Substitutions in a nanobody designed against a bacterial DUF1857 protein

The starting design is a 123-residue nanobody (VHH) that sits against a bacterial DUF1857 domain-containing protein mainly through its CDR3 loop. All structures and binding effects described here are computed, not measured.

Target: MYALSHAIPVNPPGAEPALTREQVWRGLELKAENAMPFVDGMTQCDVDERSGNTLTRTITFRGTQHREKITLFAPVKVQFERLDGTGWIDNVIIESADGLLLTFTFGITFPGIAEGTAEEQAQGDNMRGAYTGAVAATLNRVRQMVRDGELA

Starting design: EVQLLESGGGEVQPGGSLRLSCAASGFTFSDSAMSWYRQAPGKQREWVSVINANGKTYYAESVKGRFTISRDNAKNTLYLQMSSLRAEDTAVYYCAKIENDAYDIVPLITMYWGQGTLVTVKP

Folding the sequences together gives this model.
Amino acid sequence: MYALSHAIPVNPPGAEPALTREQVWRGLELKAENAMPFVDGMTQCDVDERSGNTLTRTITFRGTQHREKITLFAPVKVQFERLDGTGWIDNVIIESADGLLLTFTFGITFPGIAEGTAEEQAQGDNMRGAYTGAVAATLNRVRQMVRDGELA
Amino acid sequence: EVQLLESGGGEVQPGGSLRLSCAASGFTFSDSAMSWYRQAPGKQREWVSVINANGKTYYAESVKGRFTISRDNAKNTLYLQMSSLRAEDTAVYYCAKIENDAYDIVPLITMYWGQGTLVTVKP
């Protein structure tokens, strides 16, 4: 399993409008319900089941289908688990001395790649920018929705 | 569209050397991780080596010390220098572009493949 954790500022210098915890949380909720407005290349996002603070959904991203379980710990954490057992991701909104941060921590395996190999390390290392970019894209979409009046 | 064209395959004696090339087009080559895979007759395709956009290299244990991956970003070309070749290196070698996408639950790795070039190490 390859693991990584990273945090980015919710409101970097020049970010307008500044987002509150509540606005970021609402954005994460909307993305859990339907990720298509947040993710280029996603062509399906269907909620299959709901139970309490948990939902199961089927997504298609760049032609590949996945099933996932999402657990919402409002207004703090969204937990994602792949139903095939190949990975999990936590997104956490945290307070810091420098303001709000959005963290991501994941643990993943890669289909067809043996754990503990140079290939696993290479694939994990090649993905770091994509994950940072995806989290930044989510915040940018939330900021646009606030700007456009789609979020209060 | 992504296009990858391998060349430089052929027959070689054990202990010999070959240099494979892959001409790339249809994407920003300098931003992409590039890889070599191979498939021997009757076997699954296996990873050989990868070079990421910043030049860091990784090798399968079976080829470490014998193969060198490199890239020329000015020519949009990926290379594999193979030396100390053995019979077990006989395979079709594929150039691949790795596209890494992520969203909040799953890393997505999309592979774009060339047509392959045959390397035969004589018995």

Residues are numbered sequentially along each chain, not by an antibody scheme. CDR3 lies across hydrophobic target residues, including V39, F61, F80, M127 and Y131, and forms salt bridges with target K31 and R62. The binder's framework W47 and CDR2 residues K56 and Y58 meet the target helix bearing A118 to D125. Each trial alters the binder and is compared with the baseline, the best design so far.

Trial 1 combines Y103M and D104L in CDR3. Y103 rests on target V39, M42, I59 and F61, while D104 pairs with target K31 and touches F80. The variant is a poorer predicted binder. It cannot be placed reliably, so contacts offer no explanation, though losing the ring or the charge could matter.

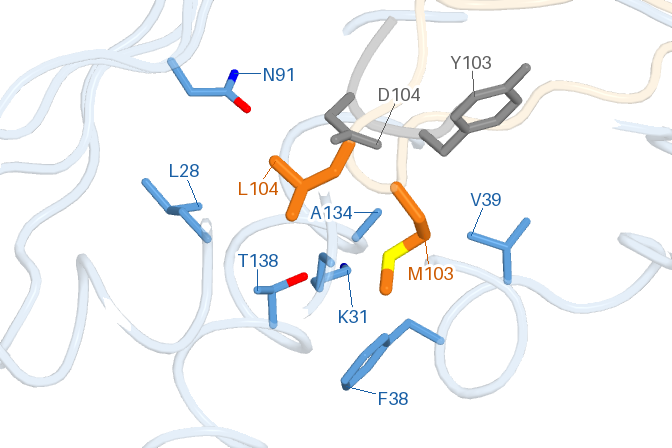
Y103M and D104L near target K31, V39 and A134, with old side chains gray, new ones orange and target residues blue. In every panel, a dashed line is a polar contact in that particular model; the text counts only contacts that most of the models share.

Trial 2 makes A33Y in CDR1 and L108E in CDR3. A33 only grazes target N126, and L108 lies against target F61 and R62. Predicted affinity is higher, and both substitutions enter the baseline. Y33 reaches target D125 and N126, hydrogen bonding to the D125 backbone, while E108 keeps the leucine's partners. The backbones of binder D104 and I105 gain hydrogen bonds to target Y131 and R82, respectively. Fuller contact with the helix or an acid beside target R62 may help, but the two effects cannot be separated.

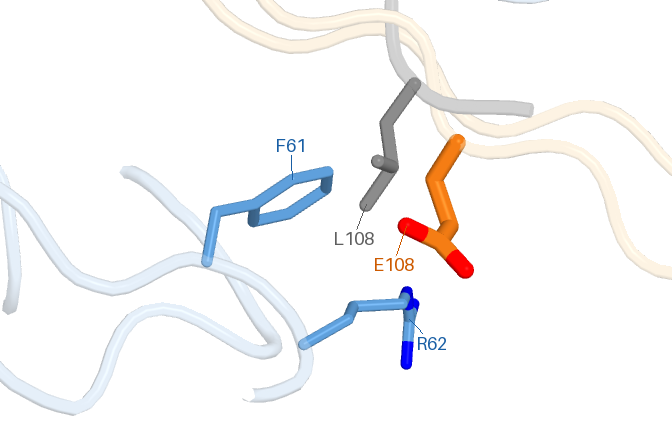
L108E beside target F61 and R62.

Trial 3 pairs D104M with E108Q. D104 now forms salt bridges with target K31 and R57, close to the like-charged E68, and E108 touches target F61 and R62. The result is a large predicted loss, with no dependable pose. Removing two acids from beside basic target residues is a plausible cause.

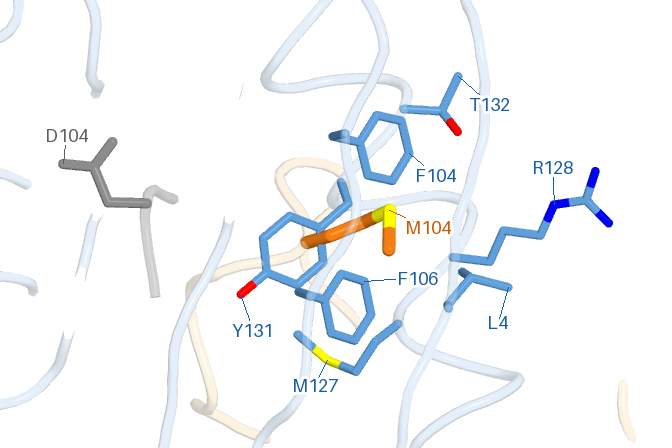
D104M laid onto the baseline pose, with target F106, M127 and Y131.

Trial 4 tests Y58L in CDR2, where the tyrosine lies along target Q121, A122 and D125 and hydrogen bonds to D125. By the model, this variant is far less likely to bind. Its placement is uncertain, but leucine lacks both the flat ring and the hydroxyl that seem to suit this helix.

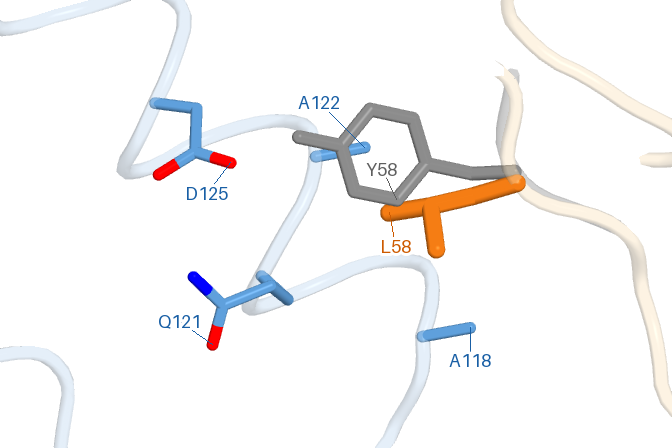
Y58L laid onto the baseline pose, with target Q121, A122 and D125.

Trial 5 joins N100R and Y103M in CDR3. N100 hydrogen bonds to target Q123 and N126 and touches M127, while Y103 contacts target V39 and F61. Together they are predicted to diminish binding sharply. R100 engages only target N126, and M103 merely brushes its neighbors. Either loss of contact could be responsible.

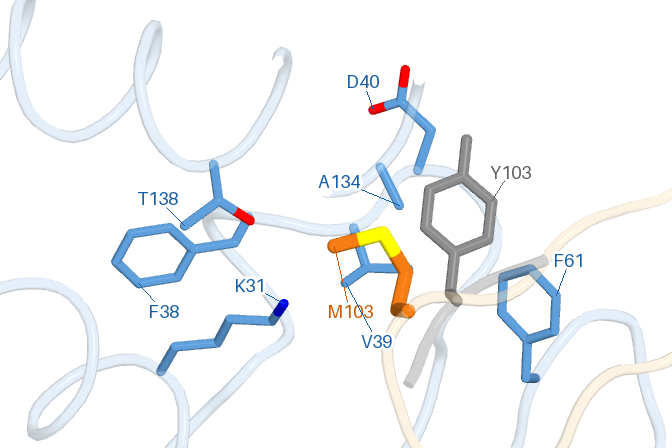
Y103M among target K31, V39, F61 and A134.

Trial 6 introduces A102I and D104T. A102, also in CDR3, sits against target A130 and Y131, and D104 pairs with target K31 and R57. Predicted affinity is much lower, and no reliable complex emerges. Crowding at binder position 102 and the missing charge at 104 are both possible reasons.

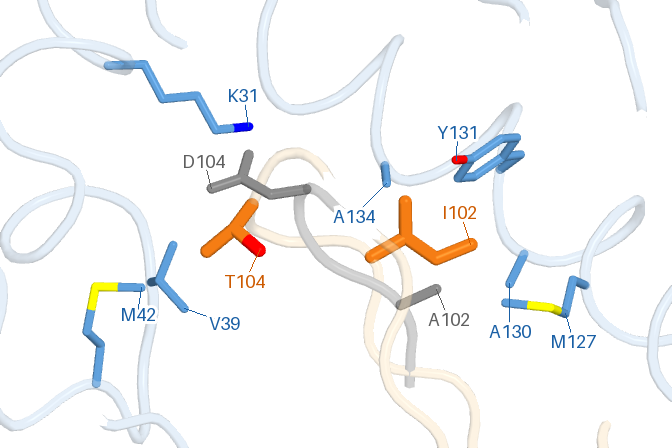
A102I and D104T with target K31, A130 and Y131.

Trial 7 changes two tyrosines through Y58T and Y103F. The first hydrogen bonds to target D125, and the second touches target V39 and F61. This is a much poorer predicted binder, without a trustworthy pose. Threonine may be too short to replace Y58, though a cost from removing the Y103 hydroxyl cannot be excluded.

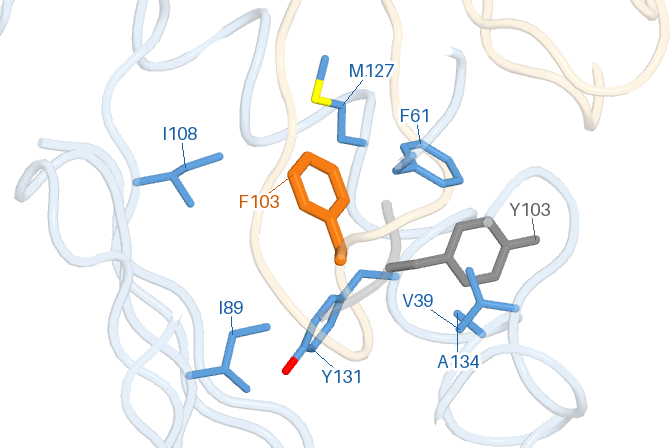
Y103F with target V39, F61 and Y131.

Trial 8 makes Y103K alone, replacing the ring that meets target V39 and F61. A predicted loss follows. K103 only skims target V39, D40 and A134, and binder D104 loses its salt bridge to target R57. A flexible, charged chain probably covers this hydrophobic patch less well than a ring.

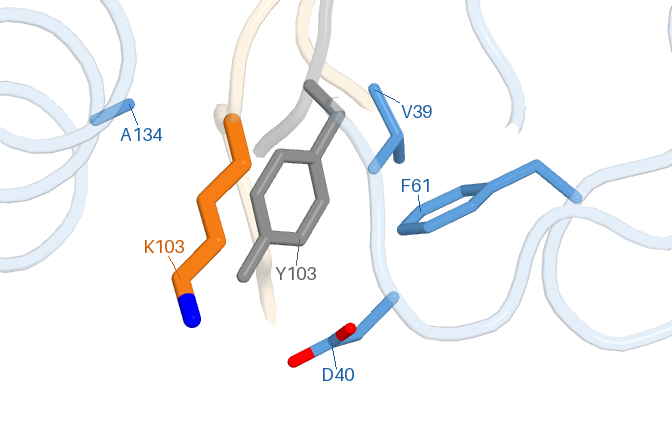
Y103K near target V39, D40, F61 and A134.

Trial 9 tests I105W in CDR3. I105 nestles against target strand residues F80, E81, R82, W88 and I89, with a backbone hydrogen bond to R82. Predicted affinity is about the same, and the baseline keeps isoleucine. W105 contacts target E68, F80, R82 and I89 without that bond, so its larger nonpolar surface may offset what is lost.

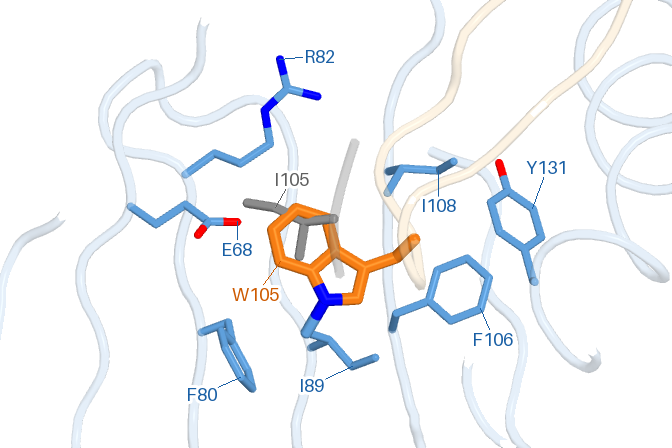
I105W against target E68, F80, R82 and I89.

Trial 10 places A102E where the alanine methyl meets target A130 and Y131. The substitution is predicted to diminish binding greatly. E102 touches target M127 and Y131, and binder Y33, N100 and E108 each lose a contact. The site appears to need a small, uncharged residue, which also fits the earlier variant carrying A102I.

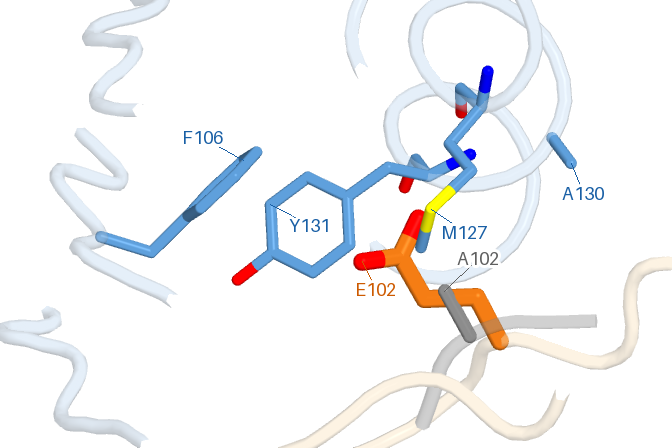
A102E beside target M127, A130 and Y131.

Trial 11 applies I105Q to the isoleucine lying on target F80, W88 and I89. The variant is much less likely to bind, by the model. Q105 contacts target I89, N91 and Y131, and its backbone replaces that of binder D104 in bonding to target Y131. A polar side chain seems unable to hold the loop in its former position.

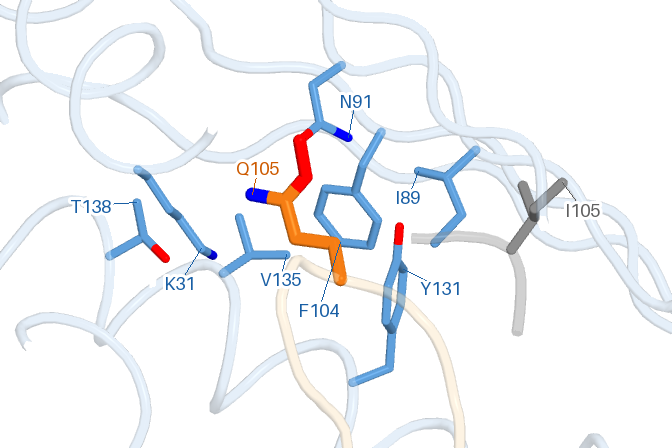
I105Q with target I89, N91 and Y131, the baseline binder laid onto the new pose.

Trial 12 makes Y58I, at the tyrosine that spans target Q121, A122 and D125. Predicted affinity is far lower. I58 touches target A118, Q121 and A122 but no longer reaches D125. The leucine and threonine variants also fare badly, suggesting that tyrosine's reach and hydrogen bond matter here.

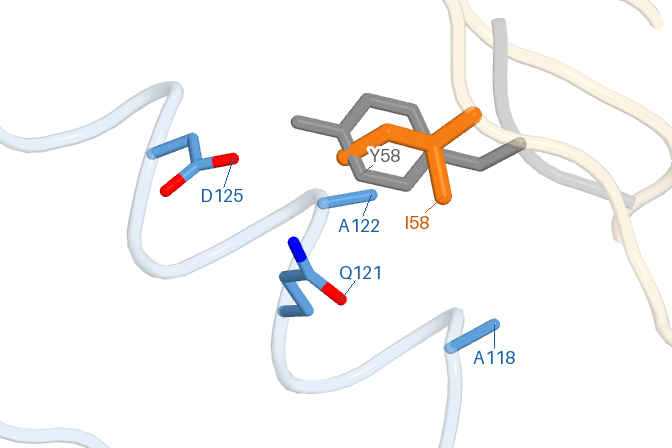
Y58I along target A118, Q121, A122 and D125.

Trial 13 lengthens an acid with D104E. The aspartate pairs with target K31 and R57, touches F80 and lies near E68. The change is predicted to boost binding and joins the baseline. E104 gives up target R57 but keeps K31 and F80, adding contact with I89 and a hydrogen bond to N91. Binder Y103 now hydrogen bonds to target E68. The extra methylene probably eases repulsion from that target acid while reaching new partners.

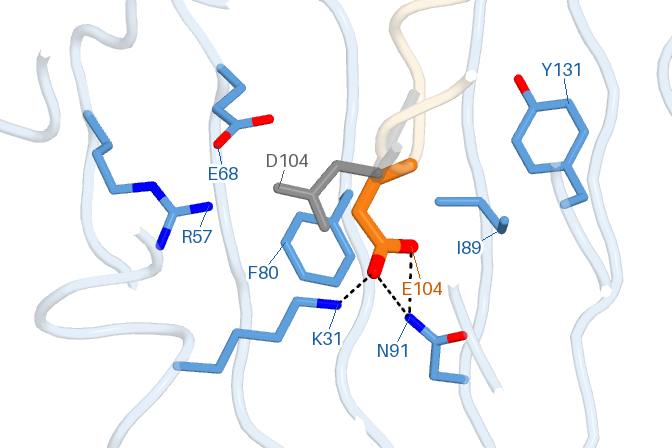
D104E among target K31, R57, E68, I89 and N91.

Trial 14 applies Y103K to this baseline, in which Y103 contacts target A35, V39, M42, I59 and F61 and hydrogen bonds to R57 and E68. The predicted loss is large. K103 makes only glancing contact with target A134, and binder E104 leaves target F80 and I89. The cost may exceed that in trial 8 because the tyrosine now does more.

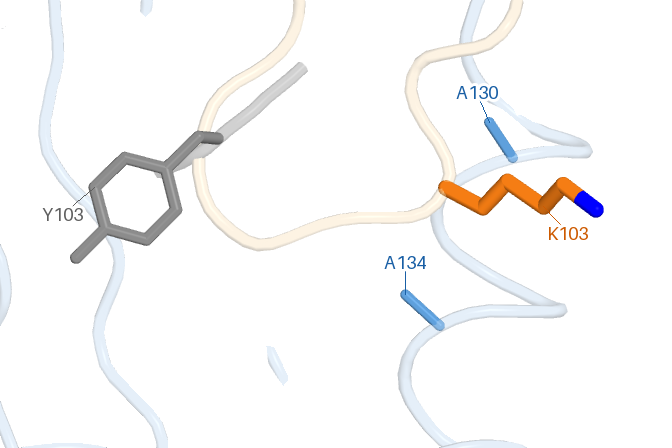
Y103K with target A130 and A134, the baseline binder laid onto the new pose.

Trial 15 tests N100Y. The asparagine hydrogen bonds to target Q123 and the N126 backbone and touches M127. The variant is a far better predicted binder and becomes the baseline. Y100 lies against all three target residues and hydrogen bonds to Q123 and N126, although binder K56 loses its salt bridge to target D125. Tyrosine likely preserves the polar contacts while covering more of the helix.

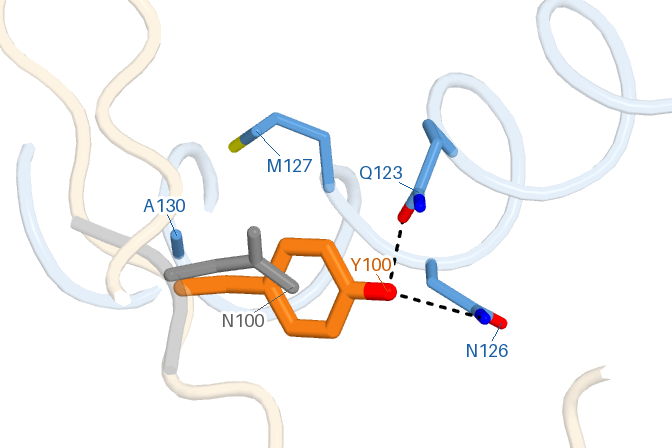
N100Y against target Q123, N126 and M127.

Trial 16 combines Y100Q and I105V. Y100 covers target Q123, N126 and M127, while I105 meets target E68, F80, E81, R82 and W88. Predicted affinity is much lower, so neither substitution is kept. Q100 still hydrogen bonds to target Q123 but not N126, and V105 remains seated on the strands. Loss of the ring is a plausible cause, but neither change is tested alone.

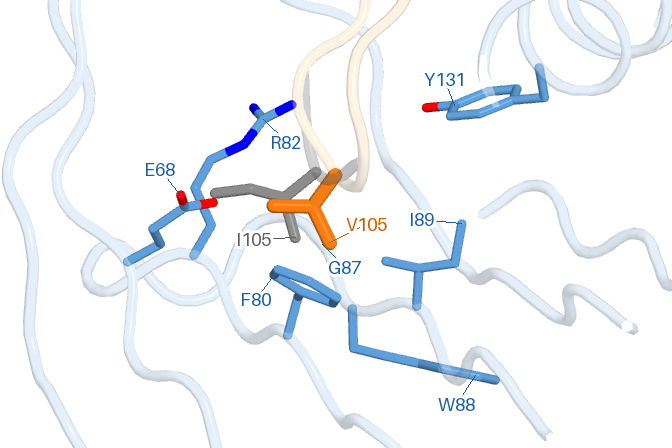
I105V with target F80, R82, W88 and I89.

The best design overall is that of trial 15. It carries A33Y, N100Y, D104E and L108E, is a far better predicted binder than the start, and has a confidently modelled interface.

Final design: EVQLLESGGGEVQPGGSLRLSCAASGFTFSDSYMSWYRQAPGKQREWVSVINANGKTYYAESVKGRFTISRDNAKNTLYLQMSSLRAEDTAVYYCAKIEYDAYEIVPEITMYWGQGTLVTVKP

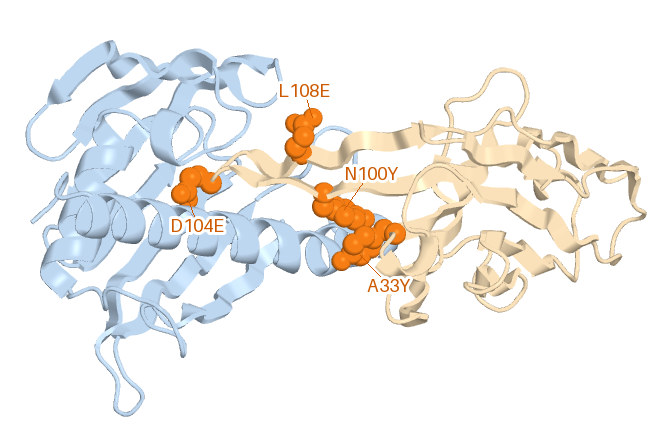
The final complex, with the target pale blue, the binder pale orange and side chains that differ from the start as orange spheres.

The predictions favor a binder that lays tyrosines along the target helix from A122 to M127 and fits CDR3 against the target's strands. Binder Y58 and Y100 each combine ring packing with hydrogen bonding on that helix, and Y103 does likewise around target V39, F61 and E68. Binder position 102 is best kept as small as alanine. Position 104 favors an acid facing target K31, glutamate over aspartate, and position 105 a hydrophobic residue on target F80, with isoleucine and tryptophan about equal. Binder Y33 and E108 are supported only as a pair. The predictions argue against aliphatic residues at binder position 58, glutamate at 102, lysine at 103 and glutamine at 105. Every variant lacking the acid at 104 is also a poorer predicted binder, though each carries a second substitution.